# Designing a minibinder for a bacterial DNA methyltransferase domain protein

The target is a bacterial methylated-DNA-[protein]-cysteine S-methyltransferase DNA binding domain-containing protein.

Target sequence: MTDLDTLIRRAWPVLREAIRMGRTVTYTELAGRGGPPLNRRHLHRQLLIPLSARCRRAGLPDLSSLVVRKDTGQPGGGWHAMEPGAGPDPDRAWAEALERCLAFEWPREVPPALLGEGDGD

Starting binder sequence: MTVGDYDIAVIRQANPDIYLARVRRRGSDRPSDVDYLRYNARRDRLSIVAGRRVSPRIERAIKELARRL

Predicted starting complex, target first:
């Protein structure tokens, strides 16, 4: 089984390039461009939900907002489960999260705060 | 882009036929004064993501911005 850090490291180049281009990516693009080779259900459970939680804990924009369905240009129905504090308007919360991701100045390498919850303290 | 009292921005989506539009009343910092719409360029159709319908003039501006991307 591939651990979360490995999934994040594989996803990062795809997500960062999308940010640099100012656009979203589809689930298929994420899985097919050197990222985690997982279908949408497994991407949600194994990567996007825990990645969203790590972003929240680190005070970083929610990178899972970048990943959308091709037909709608919006996330699958599970996104509001990843943002339980989004309030009564999850579609607005998603759009706002996406804008924050695209506006944030991300480093070239995967942010260390998103890798391993190391308990070095 | 400014149209009347509104600032309009369009974000490209992974699907080149789909755009996310943000329409904000100029000078407002209130989240509720921001409307988000989805523009489907293949069907030439706007739909609401969050907020309210926009005027026909704003609709035309969204479509124009999408064409320039």
């Amino acid at each position: 089984m591939t651990d979360l850090d490995t999934l994040i490291r594989r996803a990062w180049p795809v997500l960062r390039e999308a940010i640099r281009m100012g656009r979203t990516v589809t689930y298929t693009e994420l899985a097919g461009r050197g990222g985690p080779p997982l279908n949408r259900r497994h991407l949600h459970r194994q990567l996007l939900i825990p990645l969203s939680a790590r972003c929240r804990r680190a005070g970083l924009p929610d990178l899972s907002s970048l990943v959308v369905r091709k037909d709608t240009g919006q996330p699958g129905g599970g996104w509001h489960a990843m943002e339980p504090g989004a309030g009564p308007d999850p579609d607005r919360a998603w759009a706002e999260a996406l804008e924050r991701c695209l506006a944030f100045e991300w480093p070239r390498e995967v942010p260390p705060a998103l890798l391993g919850e190391g308990d070095g303290d | 882009m400014t149209v009347g009292d509104y600032d309009i921005a369009v974000i490209r989506q992974a699907n080149p036929d789909i755009y996310l539009a943000r329409v904000r009343r100029r000078g407002s910092d209130r989240p509720s004064d921001v409307d988000y719409l989805r523009y489907n360029a293949r069907r030439d159709r706007l739909s609401i993501v969050a907020g309210r319908r926009v005027s026909p003039r704003i609709e035309r501006a969204i479509k124009e911005l999408a064409r320039r991307l």

Every structure and outcome here comes from a computer prediction of the interface, not from measurement.

## The strands beside the target's T72–Q74 loop

Binder P31 hydrogen-bonds through its backbone to target R92, R38 bonds to target Q74, and L46 makes no lasting contact. If we swap in P31T, R38K and L46I, does the binder hold on differently?

Yes, it is predicted to hold on better, and this candidate becomes the working design. T31 and K38 keep the old bonds, K38 adds one to the target's T72 backbone, and binder V49 gains target W94, while binder R12 loses target R23. The added bond may help, but no substitution can be credited alone.

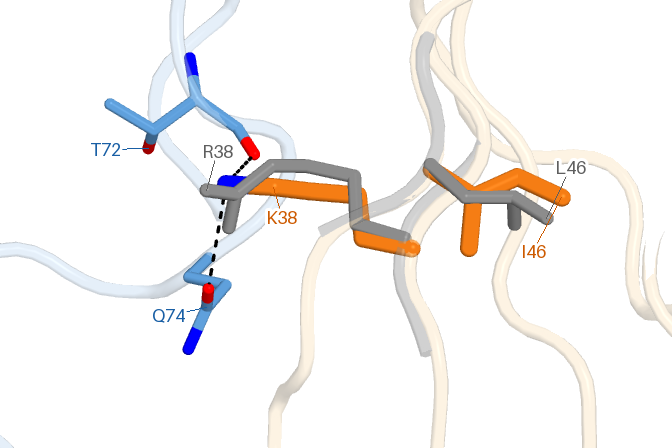
R38K and L46I with target T72 and Q74, showing old side chains in gray, new ones in orange and target residues in blue. The close-ups each come from a single predicted structure, whose polar contacts are dashed; the text follows the consensus of the predictions, so the two can differ.

Binder I18 rests against target T72 and G73. What does I18V do to binding strength?

Predicted strength decreases, so I18 stays. Valine makes no consistent target contact, probably because it is too short to reach the loop.

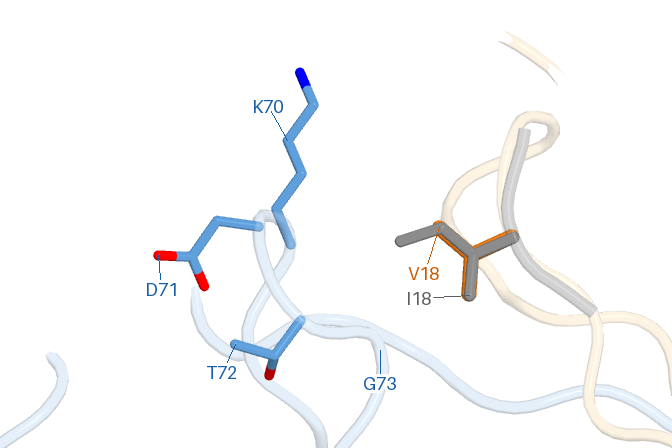
I18V beside target K70, D71, T72 and G73.

Binder K38 hydrogen-bonds to target Q74 and the T72 backbone. Does K38L bind more tightly or more loosely than the working design?

More loosely, by prediction, and lysine is kept. Leucine touches Q74, but its side chain cannot form either hydrogen bond, which likely explains the loss.

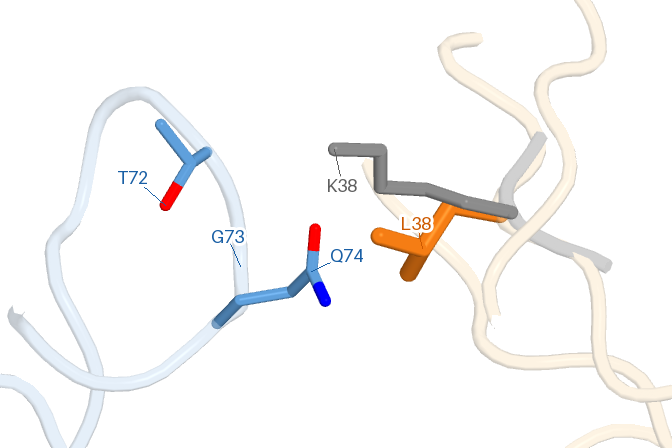
K38L beside target T72, G73 and Q74.

## Around the target's D91–L102 helix

Binder A14 touches target V25 and bonds through its backbone to T24, V49 lies against target Q74, D91 and W94, and G51 grazes target R92. Do A14H, V49K and G51Q change the binder's hold?

Yes, the predicted hold is far weaker, and the candidate is dropped. It cannot be placed reliably on the target, so there are no contacts to show which substitution is responsible.

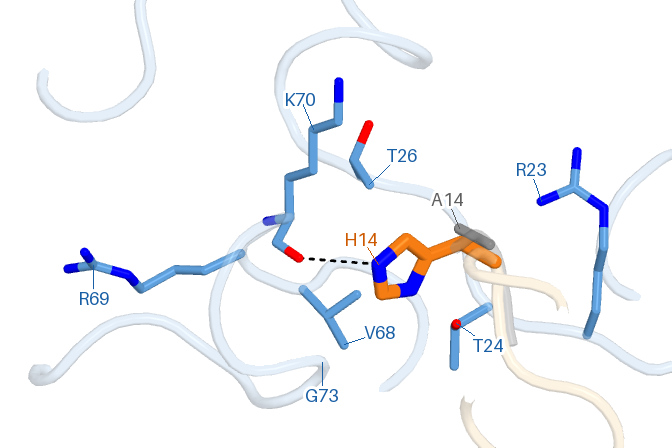
A14H with target R23, T24, T26 and K70.

Binder I18 touches target T72 and G73, and K38 bonds to target T72 and Q74. Binder Y36 lies along target A95, E96 and E99, hydrogen-bonding to the last. How do I18Y, Y36F and K38L affect binding strength?

Computed strength falls sharply, and none is kept. Y18 adds contact and a hydrogen bond with target D71, but F36 and L38 lose their hydrogen bonds while still touching the target. Those losses plausibly contribute, since K38L is already unfavorable alone.

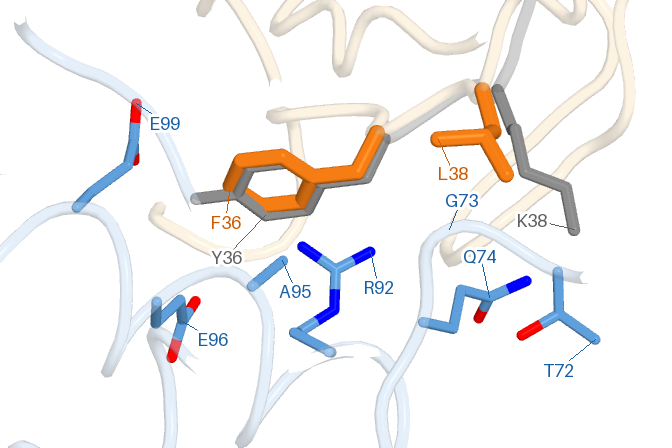
Y36F and K38L with target T72, Q74, A95, E96 and E99.

Binder V49 sits among target Q74, D91 and W94. Is binding tighter or looser with V49K alone?

Far looser in the prediction, with no dependable bound arrangement, so valine stays. A long, charged side chain seems to fit poorly here despite the nearby acidic D91. This substitution could by itself account for the earlier loss alongside A14H and G51Q.

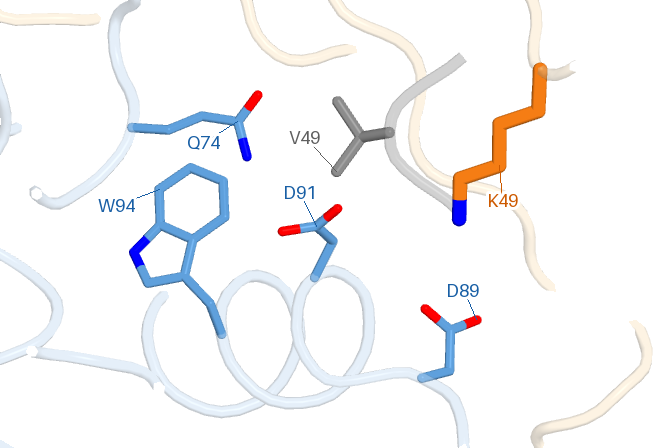
V49K laid onto the earlier design's pose, with target Q74, D89, D91 and W94.

Binder Y36 covers target A95, E96 and E99 and bonds to E99. Does swapping in Y36H alter the hold?

Yes, the binder is expected to lose much of its hold, and tyrosine remains. H36 touches only A95, and binder I11 loses target L102. The smaller ring apparently can neither span this stretch of helix nor reach E99.

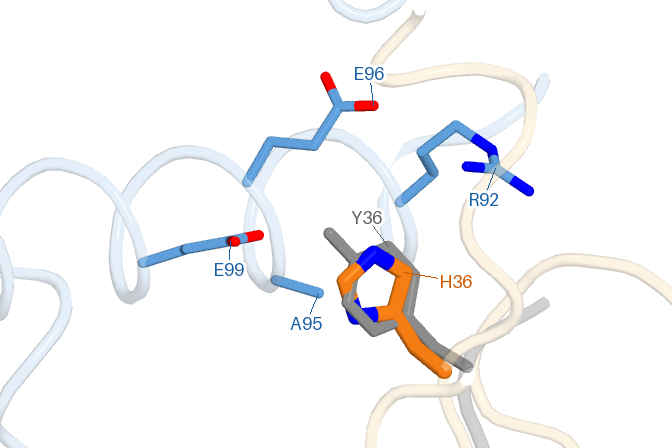
Y36H facing target R92, A95, E96 and E99.

## The loop at target T24 and its neighboring strands

Binder Q13 bonds to target T24 and G73, A14 meets target T24 and V25, K38 bonds to target T72 and Q74, and A50 touches target R92. What is the impact of Q13H, A14M, K38L and A50Y?

Predicted binding strength drops steeply, and the candidate is set aside. Its position on the target is uncertain. K38L probably contributes, but the other effects cannot be separated.

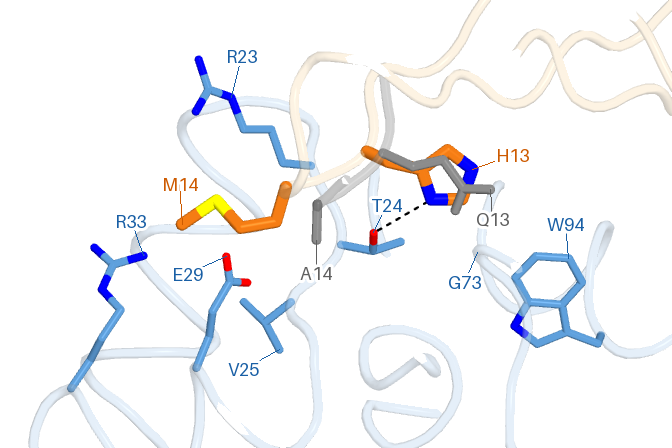
Q13H and A14M with target T24, V25, G73 and W94.

Binder Q13 nestles against target G73, hydrogen-bonding to its backbone and to target T24. Does Q13F tighten or loosen binding?

It loosens modelled binding, so glutamine stays. F13 touches target T24, G73 and W94 but makes neither bond, and binder L20 loses W94. The ring seems to sacrifice polar contacts while competing for a surface the binder already covers.

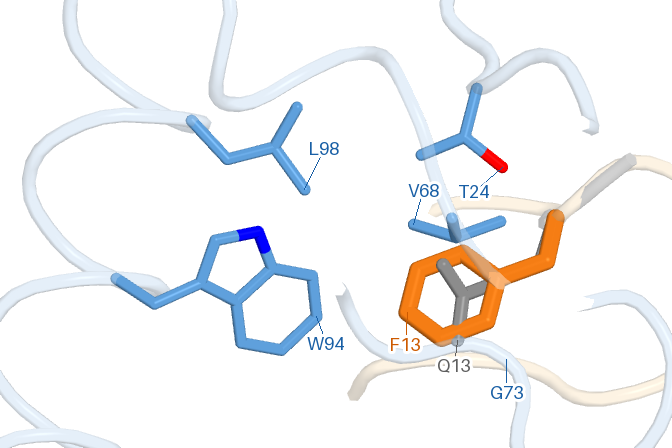
Q13F among target T24, G73 and W94.

Binder Q13 bonds to target T24 and G73, L20 touches target W94, V34 bonds through its backbone to target R92, and Y36 covers target A95, E96 and E99. With Q13I, L20D, V34A and Y36W, is the hold any different?

Yes, it is predicted to be much weaker, and nothing carries forward. No trustworthy complex emerges. Losing the glutamine's bonds and placing a charge against W94 are both plausible causes, though neither is isolated here.

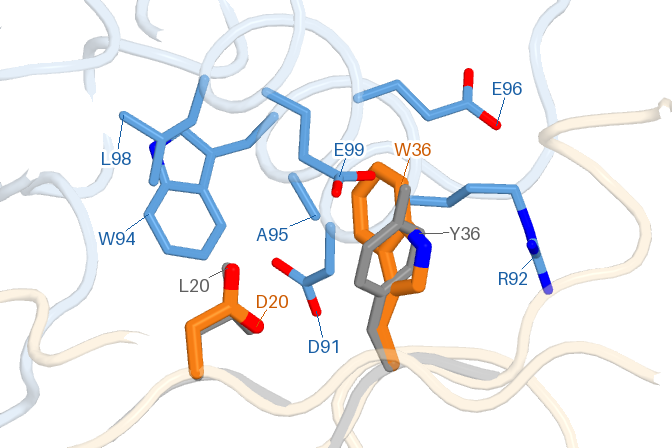
Y36W and L20D laid onto the earlier design's pose, with target W94, A95, E96 and E99.

Binder I11 touches target L102, L20 touches target W94, and R22 forms a salt bridge with target E99. How does binding strength respond to I11L, L20R and R22A?

It decreases greatly in the prediction, leaving the binder without a reliable placement and the working design unchanged. Alanine cannot form the salt bridge, and position 20 again brings charge to a hydrophobic contact. Either might matter.

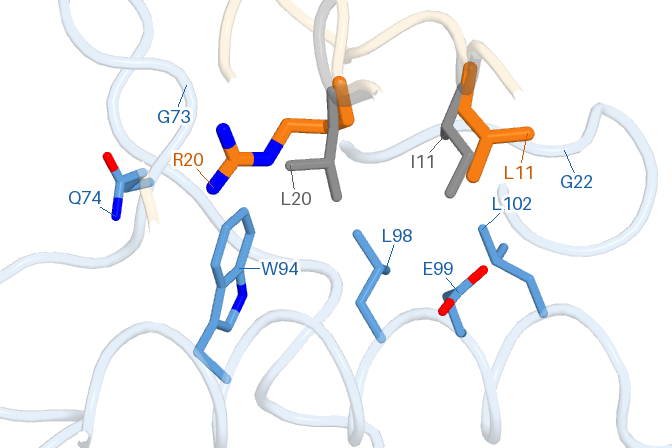
L20R and I11L laid onto the earlier design's pose, with target W94, E99 and L102.

Binder A14 meets target T24 and V25, I18 touches target T72 and G73, V34 bonds to target R92, and Y36 lies against and bonds to target E99. Do A14S, I18V, V34A and Y36F make binding tighter or looser?

Looser, as computed, so all are discarded. S14 and A34 preserve their backbone bonds, but V18 only brushes G73, and F36 keeps its packing without the E99 bond. These last two are the likelier causes, and I18V is already unfavorable alone.

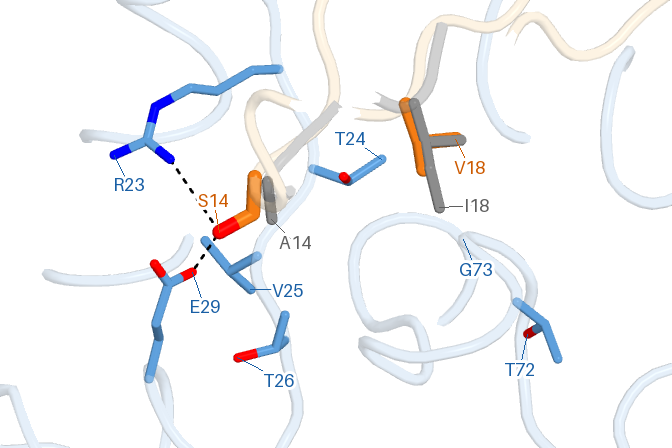
A14S and I18V with target T24, V25, T72 and G73.

Binder I11 contacts target L102, A14 contacts target T24 and V25, and V49 contacts target Q74, D91 and W94. If we introduce I11Y, A14Y and V49Y, does the hold change?

Yes, the modelled hold is far poorer, and the candidate is dropped. No clear binding arrangement is found. The bulky rings may crowd sites that suit smaller side chains.

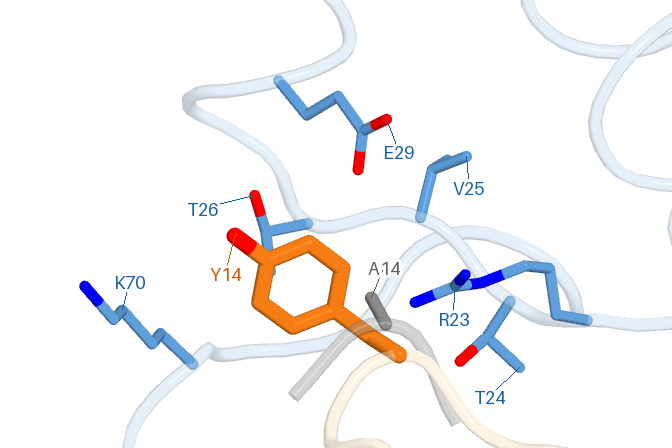
A14Y near target R23, T24, V25 and E29.

Binder A14 rests on target V25, with its backbone bonded to target T24. What effect does A14R have on binding strength?

Predicted strength declines, so alanine stays. R14 keeps both contacts and gains a salt bridge with target E29, but comes close to target R23 and R33. Repulsion from these arginines likely outweighs the new attraction.

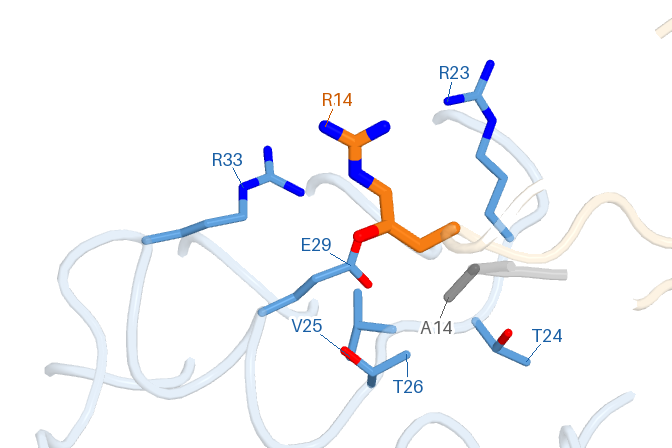
A14R among target R23, V25, E29 and R33.

## Contacts at target T72, R92 and L102

Binder I18 leans on target T72 and G73. Does I18L bind more tightly or more loosely?

More tightly, according to the prediction, and it joins the working design. L18 touches only T72, so the contacts do not explain the gain. Leucine's different branching may simply fit more comfortably.

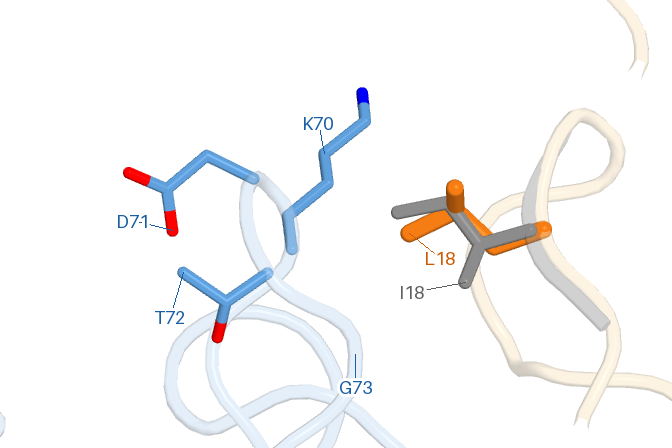
I18L beside target K70, D71, T72 and G73.

Binder A50 touches target R92, while binder D29, D35 and E59 have no persistent target partners. Do D29T, D35N, A50Y and E59Q change the hold?

Yes, the binder is predicted to hold on better, and all four carry forward. Y50 lies against target D89 and R92. Binder T31 and Y36 now pack against R92 too, although the backbone bonds to it from binder T31 and V34 disappear. Broader packing may help, as may removing negative charge from a binder that faces an acidic helix, but their shares are unknown.

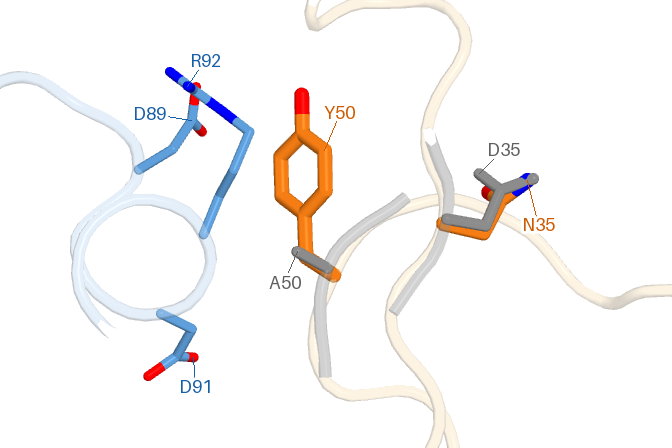
A50Y and D35N with target D89, D91 and R92.

Binder I11 touches target L102, T31 touches target R92, K38 bonds to the target's T72 backbone, and Y50 covers target D89 and R92. What do I11F, T31P, K38R and Y50A do to binding strength?

Computed strength decreases, and the working design stands. F11 adds target E99, R38 adds a bond to target Q74, and the backbone bonds to R92 return. However, A50 no longer reaches D89, binder Y36 loses R92, and binder V49 trades target D91 for W94. The lost packing may matter more than the added bonds.

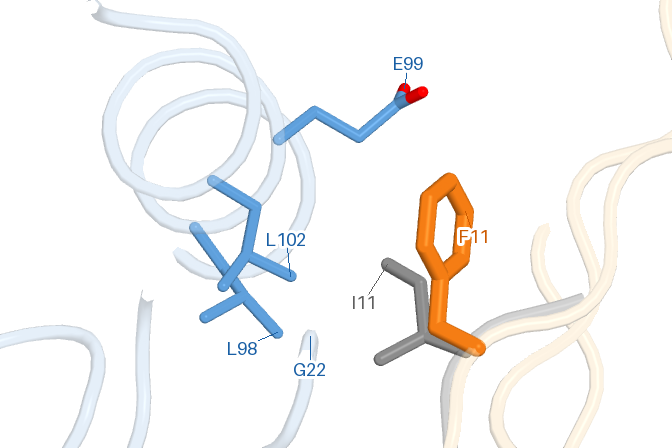
I11F near target L98, E99 and L102.

## The whole interface

The best design carries I18L, D29T, P31T, D35N, R38K, L46I, A50Y and E59Q. It is predicted to bind far better than the starting binder, and its interface is modelled with confidence.

Final sequence: MTVGDYDIAVIRQANPDLYLARVRRRGSTRTSDVNYLKYNARRDRISIVYGRRVSPRIQRAIKELARRL

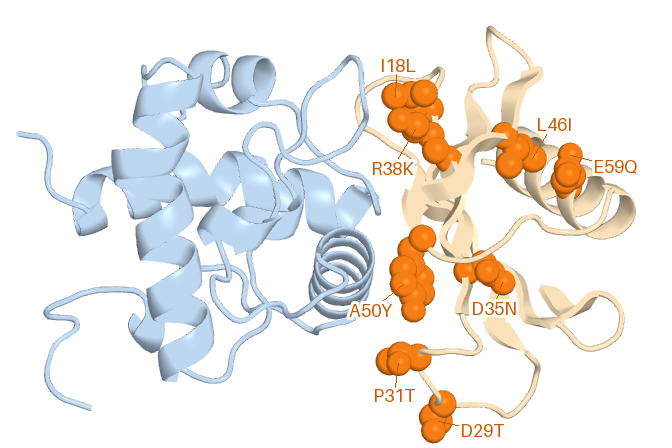
The final complex, with the target in pale blue, the binder in pale orange and side chains that differ from the start as orange spheres.

Along the target's helix, the predictions favor tyrosine at binder position 36, packing against it and bonding to target E99, and a compact valine at 49 beside target D91. The best design also has hydrophobic I11 and L20 against target L102 and W94, R22 paired with target E99, and Y50 over target D89 and R92, though these positions are only varied in combinations.

At the target's loops, the predictions favor hydrogen-bonding side chains at binder Q13 and K38, a small residue at 14, and leucine at 18. They disfavor replacing those polar side chains with hydrophobic ones, shortening position 18, putting histidine at 36, and adding a long, positively charged side chain at 14 or 49, even with an acidic target residue close by.